# Redesigning a helical minibinder for a bacterial Ig-like domain

The surface covered by the binder is a patch of beta strands and adjoining loops on a bacterial Ig-like domain-containing protein from Chloroflexota. It mixes branched hydrophobic side chains with serines, glycines and acidic residues.

Target sequence, possibly one domain of the protein: MTFNLALDFEGIGDESVVRSDTVLLRGRTAPDAIVSVNGVIIPVQADGTFELTLALDPGPNLIEIVASDLDGNSVSSSLAIISIPEDSP

Starting minibinder, 94 residues: PSEMIEEMLEKVIEKLEKVAEEFEDPQLITINQEMKQLKDADPEEFEKIIRVFIKRIEKSMEKYDYDPELVEVRDELVEVQEEFEEEEEEEEEN

The predicted pose of the binder on its target:
């Protein structure tokens, strides 16, 4: 393995539990990479950072993130984010 | 992108969808989903993204021993790329 396209996440990972119906997805990849979240391409900053606020259903949510570069390499991560929105009926 | 490019892309997207389902390849499925976003891309992003897609399809062709349908997808993407470049040159001449 002589080359790995970076795909790192800040503050959240697989099987994370959140107390909200939204989550902020933040991460970093190579500066020239293309990132998609559940098949939707999102903006990537010049320093390789990206972010997206996602709406969550209660319970498990599957989020697929893919980064790809100009040489055709790709890396993917699947995150299961569990939403337990706080309710106070 | 022009209406012609969007029509060419729709044909490629449909073909790739069938191939991705046949092979059950997650990478091809992802490329297909991302390709649907290409029609909304800025011209600079369009060129970058289609170049990436072509390279990823070429790697899939090697994986599947140059399956004829994958080769056709790659060739059709190159036609989209060439049409986009041709339209860019016409705009510069005005």
């Amino acid at each position: 393995m002589t080359f790995n396209l970076a795909l790192d996440f800040e503050g959240i990972g697989d099987e994370s539990v959140v107390r909200s119906d939204t989550v902020l997805l933040r991460g970093r990849t190579a500066p020239d990479a293309i990132v998609s979240v559940n098949g939707v391409i999102i903006p990537v900053q010049a320093d390789g950072t990206f972010e997206l606020t996602l709406a969550l259903d209660p319970g498990p949510n599957l989020i697929e993130i893919v980064a790809s570069d100009l040489d055709g390499n790709s890396v993917s991560s699947s995150l299961a984010i569990i939403s337990i929105p706080e309710d106070s009926p | 992108p022009s209406e012609m490019i969007e029509e060419m892309l729709e044909k490629v997207i449909e073909k790739l969808e069938k191939v991705a389902e046949e092979f059950e390849d997650p990478q091809l499925i992802t490329i297909n989903q991302e390709m649907k976003q290409l029609k909304d891309a800025d011209p600079e992003e369009f060129e970058k993204i289609i170049r990436v897609f072509i390279k990823r399809i070429e790697k899939s062709m090697e994986k599947y021993d140059y399956d004829p349908e994958l080769v056709e997808v790659r060739d059709e993407l190159v036609e989209v790329q060439e049409e986009f470049e041709e339209e860019e040159e016409e705009e510069e001449e005005n």

The binder meets this patch with its second and third helices. Each candidate is compared with the parent sequence, the best design up to that point. All structures and binding outcomes here are computer predictions, not measurements.

## Methionine in place of Arg56, tyrosine in place of Lys59

On the binder's third helix, Arg56 hydrogen-bonds to target Ser68 and Lys59 to target Asn73, and both lie against target Gly72. Predicted binding is much weaker, and the model cannot place the binder reliably. Losing two positive charges beside an acidic loop is a plausible cause.

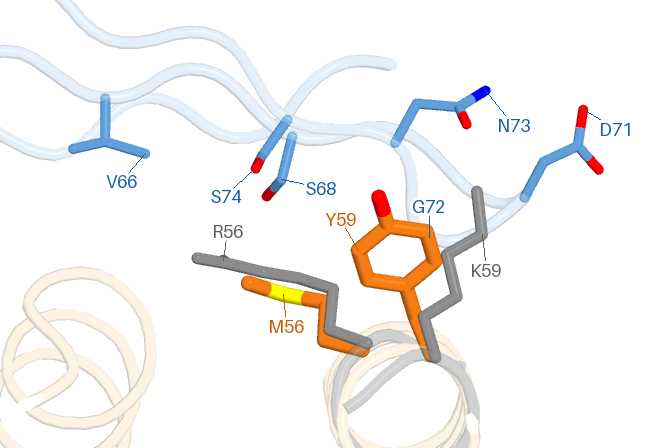
Met56 and Tyr59, laid onto the parent's pose near target Ser68, Gly72 and Asn73, with old side chains gray, new ones orange and target residues blue. Dashes in these pictures mark polar contacts in a single prediction; only those that persist from model to model count as bonds in the text.

## Lysine in place of Glu34, leucine in place of Ile49

Glu34, on the second helix, hydrogen-bonds to target Ser36, while Ile49, on the third, rests against target Ile34 and Ile41. The modelled interface deteriorates sharply, leaving no dependable arrangement. Lysine cannot accept a hydrogen bond as glutamate can, though leucine's different branching may also contribute.

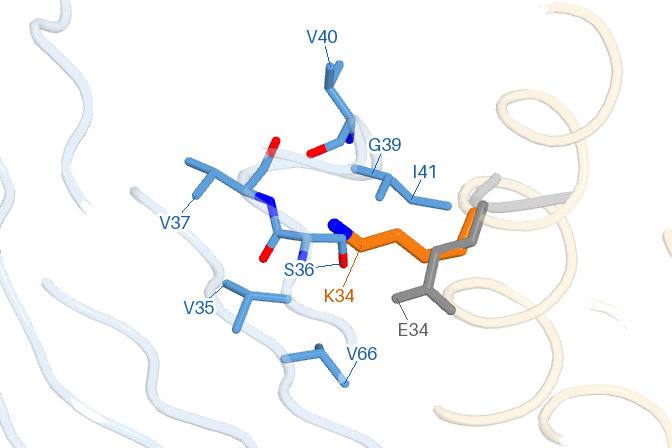
Lys34, laid onto the parent's pose near target Ser36 and Ile41.

## Threonine in place of Arg56, arginine in place of Lys59

The parent's side chains here bond to target Ser68 and Asn73. This candidate ranks worse. Thr56 only grazes target Gly72, whereas Arg59 keeps the Asn73 bond and adds one to the backbone of target Asp71. That gain apparently fails to offset threonine's inability to reach Ser68.

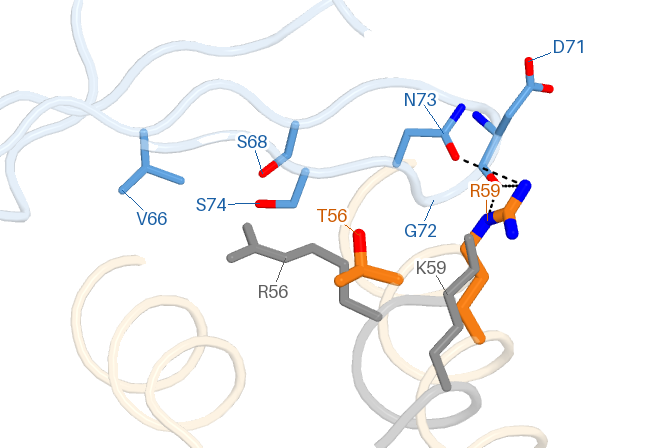
Thr56 and Arg59 near target Ser68, Asp71, Gly72 and Asn73.

## Histidine in place of Gln33, arginine in place of Lys48

Gln33, on the second helix, just brushes target Gly39. Lys48, on the third, bonds to the backbone of target Asp32 and leans on target Ile34. Predicted binding is essentially unchanged. His33 is equally peripheral, and Arg48 keeps the backbone bond with less packing, suggesting that either basic residue can serve.

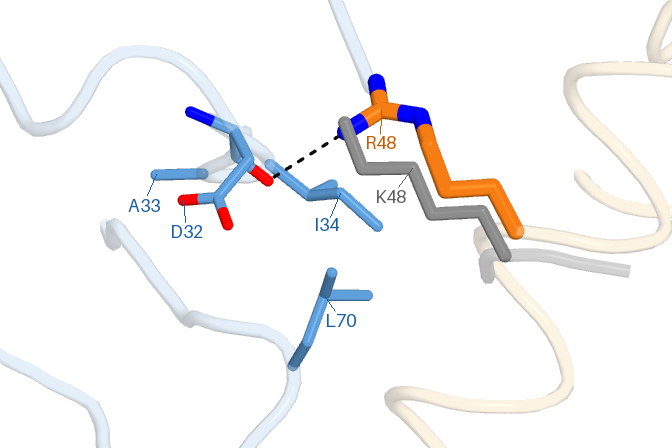
Arg48 near target Asp32 and Ile34.

## Asparagine in place of Glu34, threonine in place of Arg56

The outgoing residues bond to target Ser36 and Ser68, respectively. The pair of changes is computed to be highly unfavorable, and the binder's position becomes uncertain. Both replacements are polar but shorter, so they may fall short of the serines.

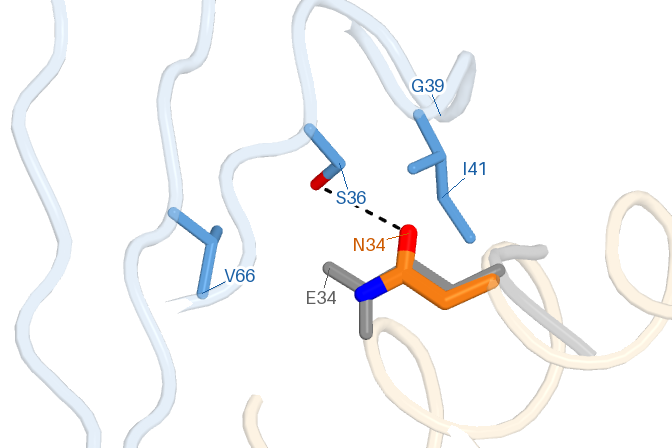
Asn34 near target Ser36 and Ile41.

## Isoleucine in place of Lys55, glycine in place of Arg56

Lys55, on the third helix, lies against target Asp71, and Arg56 reaches target Ser68. Predicted binding is greatly reduced, with no trustworthy docking. Isoleucine offers the aspartate no complementary charge, and glycine both removes a side chain and tends to destabilize helices. Either could be responsible.

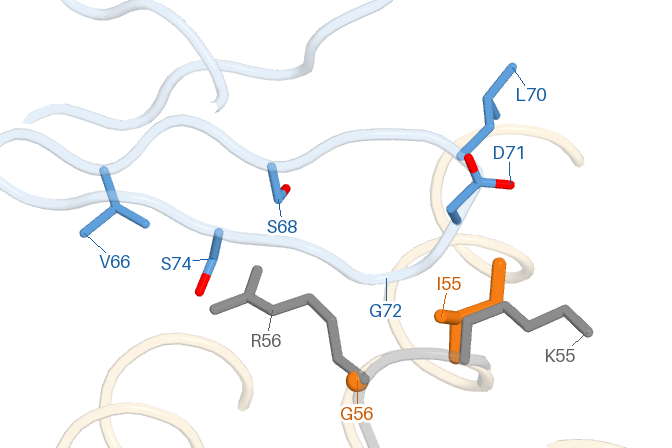
Ile55 and Gly56, laid onto the parent's pose near target Ser68 and Asp71.

## Glycine in place of Gln33, methionine in place of Lys59

Gln33 skims target Gly39, and Lys59 bonds to target Asn73. Here the modelled interface deteriorates. Gly33 remains marginal, while Met59 still covers target Gly72 but loses the hydrogen bond. Length alone may be insufficient at position 59, although glycine could also loosen the second helix.

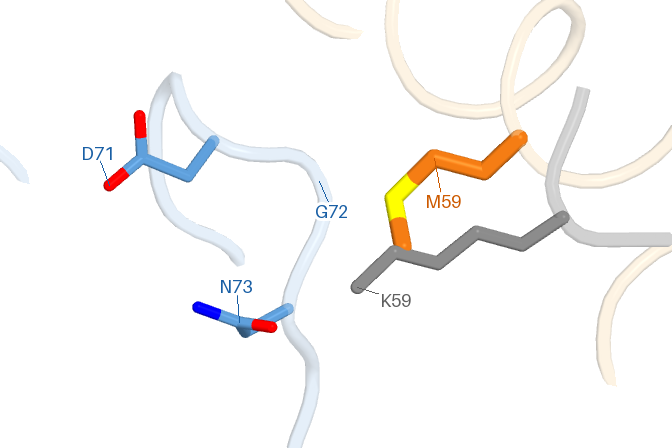
Met59 near target Asp71, Gly72 and Asn73.

## Arginine in place of Lys48, valine in place of Ile49

Lys48 bonds to the backbone of target Asp32, and Ile49 sits on target Ile34 and Ile41. The candidate ranks about level with the parent sequence. Arg48 bonds to the backbones of target Asp32 and Ala33, and Val49 still reaches both isoleucines. Each change preserves the original chemistry, which probably explains the tolerance.

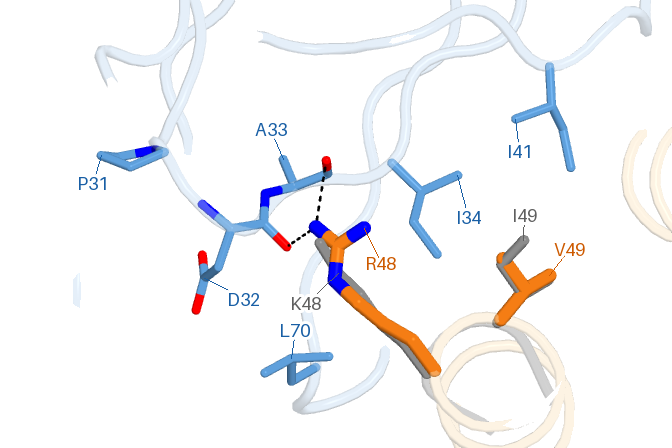
Arg48 and Val49 near target Asp32, Ala33, Ile34 and Ile41.

## Histidine in place of Glu34, leucine in place of Val52

Glu34 bonds to target Ser36, and Val52, on the third helix, nestles among target Ile34, Asp69 and Leu70. Predicted binding is far weaker, and no clear binding mode emerges. Histidine may not reproduce glutamate's bond, and leucine may fit differently from valine, but their effects cannot be separated.

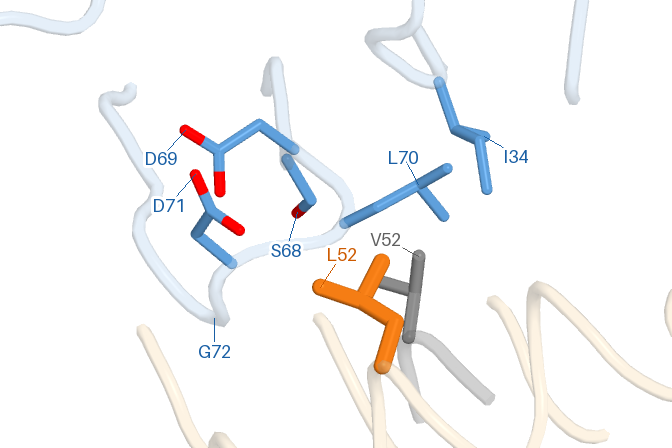
Leu52 near target Ile34, Asp69 and Leu70.

## Methionine in place of Lys48, valine in place of Ile49

In the parent, these residues meet target Asp32, Ile34 and Ile41. Predicted binding is reduced, and the binder's placement is doubtful. Valine was tolerated alongside Arg48, so the difference points to methionine, which carries no charge and cannot donate a side-chain hydrogen bond to the Asp32 backbone.

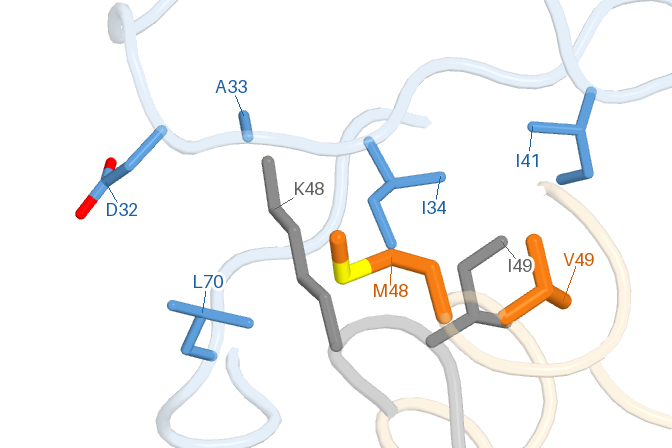
Met48 and Val49 near target Asp32, Ile34 and Ile41.

## Alanine in place of Glu34, phenylalanine in place of Gln37

Glu34 bonds to target Ser36, and Gln37, a helical turn away, touches target Val40. The candidate ranks far worse and has no settled position on the target. Alanine cannot make the serine bond, and a rigid aromatic ring may be awkward where flexible glutamine lay.

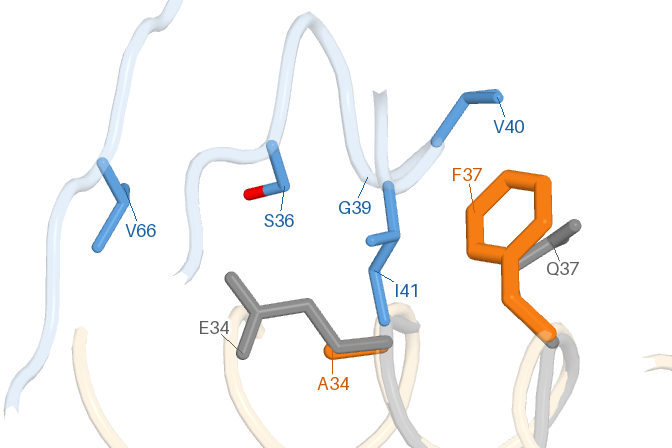
Ala34 and Phe37, laid onto the parent's pose near target Ser36 and Val40.

## Valine in place of Arg56, phenylalanine in place of Lys59

Arg56 and Lys59 flank target Gly72 and bond to target Ser68 and Asn73. These changes are computed to be strongly unfavorable, and the model gives no reliable complex. Neither side chain can donate a hydrogen bond, so hydrophobic bulk seems a poor substitute on this polar stretch.

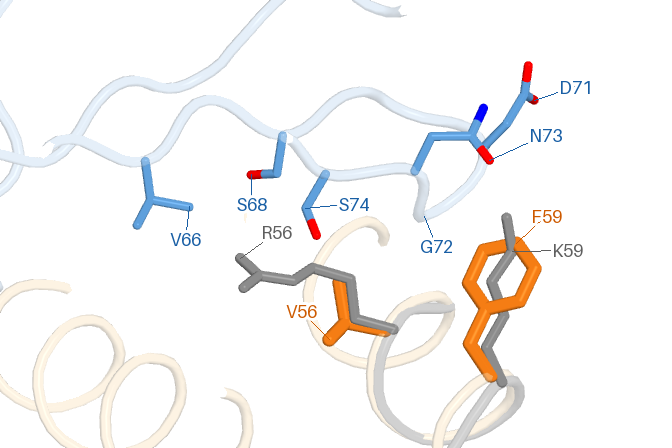
Val56 and Phe59, laid onto the parent's pose near target Ser68, Gly72 and Asn73.

## Glycine in place of Glu34, phenylalanine in place of Lys59

Glu34 links the second helix to target Ser36, and Lys59 links the third to target Asn73. The modelled interface deteriorates severely, and the binder's orientation is unresolved. Removing a hydrogen-bonding group from each helix probably loosens both sides of the contact.

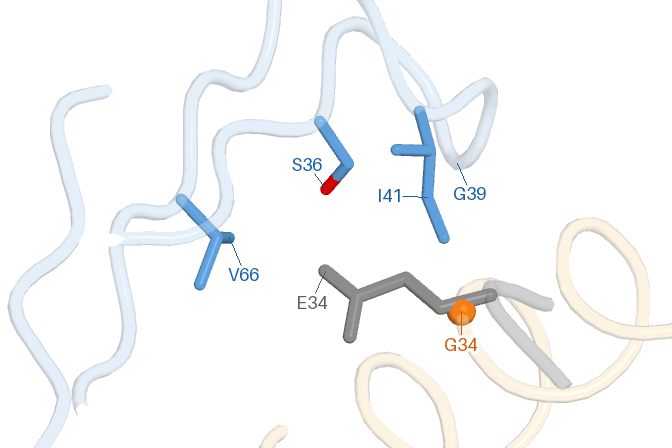
Gly34, laid onto the parent's pose near target Ser36 and Ile41.

## Threonine in place of Arg56, glutamate in place of Lys59

The original pair reaches target Ser68, Gly72 and Asn73. Predicted binding falls steeply, with no credible docked structure. Thr56 did less damage when paired with Arg59, so the extra loss traces to position 59. Glutamate there may be repelled by target Asp71, and it cannot donate the bonds that arginine did.

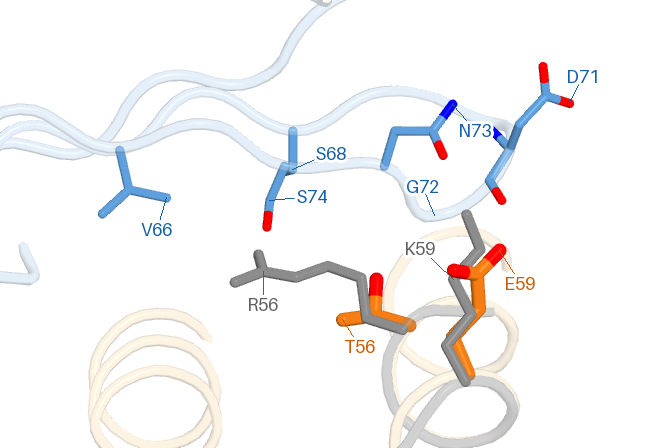
Thr56 and Glu59, laid onto the parent's pose near target Ser68, Asp71 and Asn73.

## Histidine in place of Pro26, isoleucine in place of Val52

Pro26, on the second helix, makes no lasting contact with the target, while Val52 touches target Ile34, Asp69 and Leu70. The modelled interface improves, and this candidate becomes the parent sequence. His26 hydrogen-bonds to target Glu64. Ile52 keeps valine's contacts and extends to target Ser68, although binder Lys48 slips off target Ile34. The new polar bond and the fuller packing could each account for the gain.

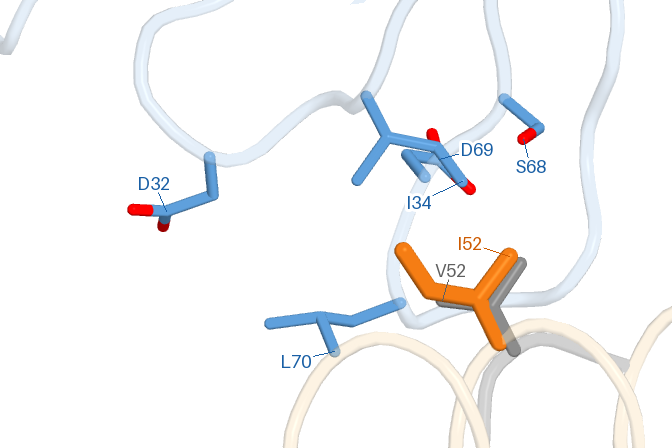
Ile52 near target Ile34, Ser68, Asp69 and Leu70.

## Serine in place of Pro1, methionine in place of Gln33

Pro1, at the binder's terminus, has no consistent target contact, and Gln33 now rests on target Gly39. Predicted binding is stronger, so both changes are carried forward. Ser1 also lacks a steady contact, and Met33 lies on the same glycine. Methionine suits a helix and might cover that backbone better, but the contacts do not explain the improvement.

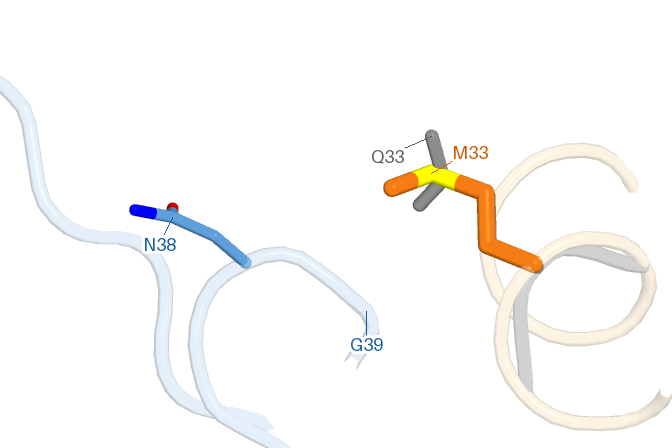
Met33 near target Asn38 and Gly39.

## Leucine in place of Ile52, tryptophan in place of Phe53

Ile52 touches target Ile34, Ser68, Asp69 and Leu70, while its neighbor Phe53 only grazes target Ile41. The result ranks worse. Leu52 loses Ser68 and Asp69, Trp53 stays marginal, and binder Arg51 leaves Leu70. Binder Met33 and Gln37 gain contact with target Asn38, and Lys48 regains Ile34, without making up the deficit. Position 52 may prefer a side chain that branches close to the backbone, though tryptophan could share the blame.

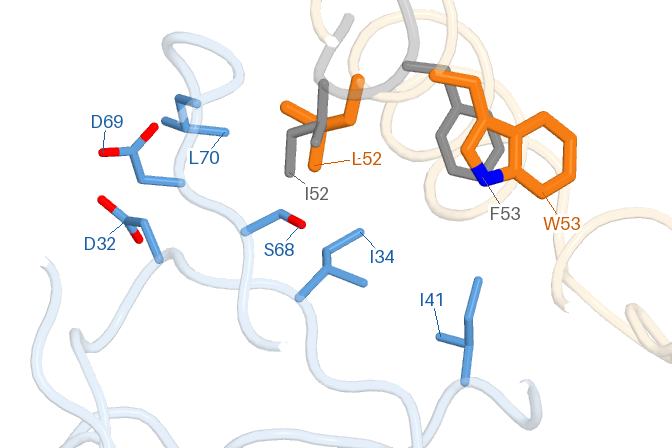
Leu52 and Trp53 near target Ile34, Ile41, Ser68 and Leu70.

## Glutamine in place of both Arg51 and Phe53

On the third helix, Arg51 lies against target Leu70, and Phe53 brushes target Ile41. Predicted binding is improved, making this the new parent sequence. Gln51 and Gln53 only skim target Leu70 and Ile34, respectively. The gains appear on the second helix, where Gln27 bonds to target Ser74, and Gln37 bonds to the backbone of target Gly39 and touches Val40, although Glu34 leaves that glycine. The changes may act indirectly, letting the helices settle differently.

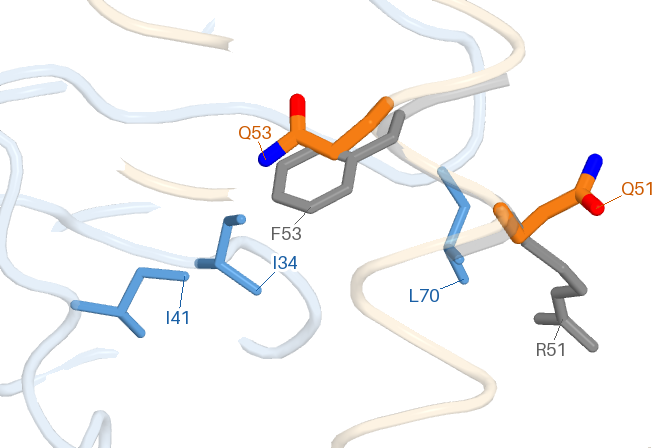
Gln51 and Gln53 near target Ile34, Ile41 and Leu70.

## Phenylalanine in place of Glu34, lysine in place of Arg56

Glu34 bonds to target Ser36 and now also touches target Ile41, while Arg56 bonds to target Ser68. The candidate ranks far worse, and the model finds no convincing placement. Phenylalanine cannot make the Ser36 bond, and lysine keeps arginine's charge with less reach. Their separate costs are unknown.

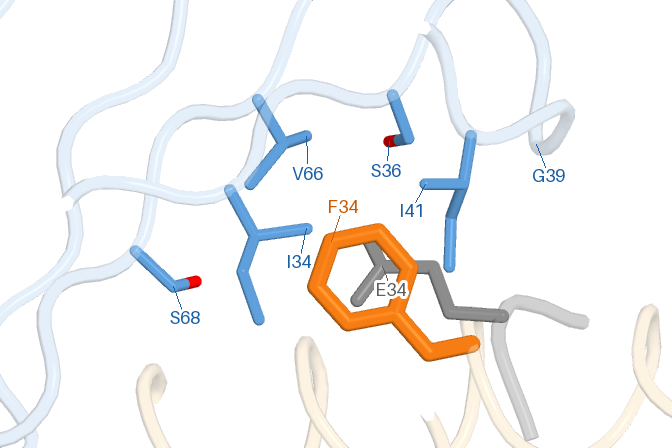
Phe34 near target Ser36 and Ile41.

## The final design

The best design is the one that introduced Gln51 and Gln53, and it also carries Ser1, His26, Met33 and Ile52. It ranks far better than the starting design, and its interface is predicted with confidence.

Final sequence: SSEMIEEMLEKVIEKLEKVAEEFEDHQLITINMEMKQLKDADPEEFEKIIQIQIKRIEKSMEKYDYDPELVEVRDELVEVQEEFEEEEEEEEEN

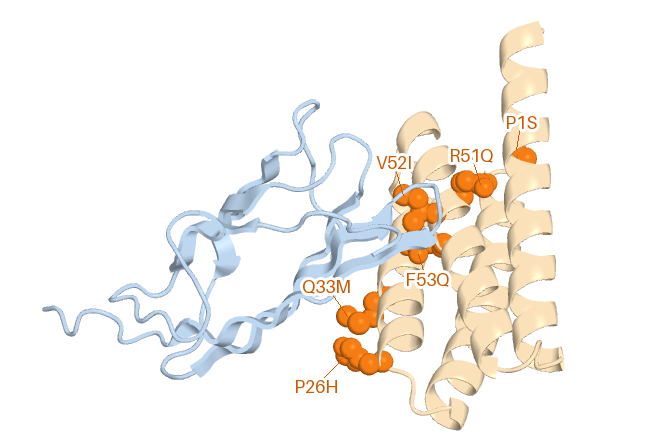
The whole final complex, with the target pale blue, the binder pale orange and side chains that differ from the start as orange spheres.

## What this target wants from a binder

The predictions favor a compact hydrophobic center surrounded by hydrogen bonds. At the center, binder positions 49 and 52 cover target Ile34, Ile41 and Leu70. Isoleucine serves at both, and valine appears tolerable at 49. Every candidate with leucine at either position ranked worse, though always alongside another change.

Around this center, the predictions favor keeping binder Glu34 opposite target Ser36 and binder Arg56 opposite target Ser68. Every candidate that replaced either lost ground, although neither was changed alone. Positions 48 and 59 appear to need long, positively charged hydrogen-bond donors, for the target's Asp32 backbone and Asn73, respectively, and binder Lys55 sits suitably beside target Asp71.

On the second helix, the best model pairs His26 with target Glu64, Gln27 with target Ser74 and Gln37 with the backbone of target Gly39 and Ile41, while Thr30 and Met33 cover target Val66 and Gly39. Glutamines at binder positions 51 and 53 are favored as a pair, despite little direct contact.

The changes to avoid, according to these predictions, are those that shorten the hydrogen-bonding side chains, exchange them for hydrophobic ones, or put a negative charge at position 59 beside the target's acidic loop.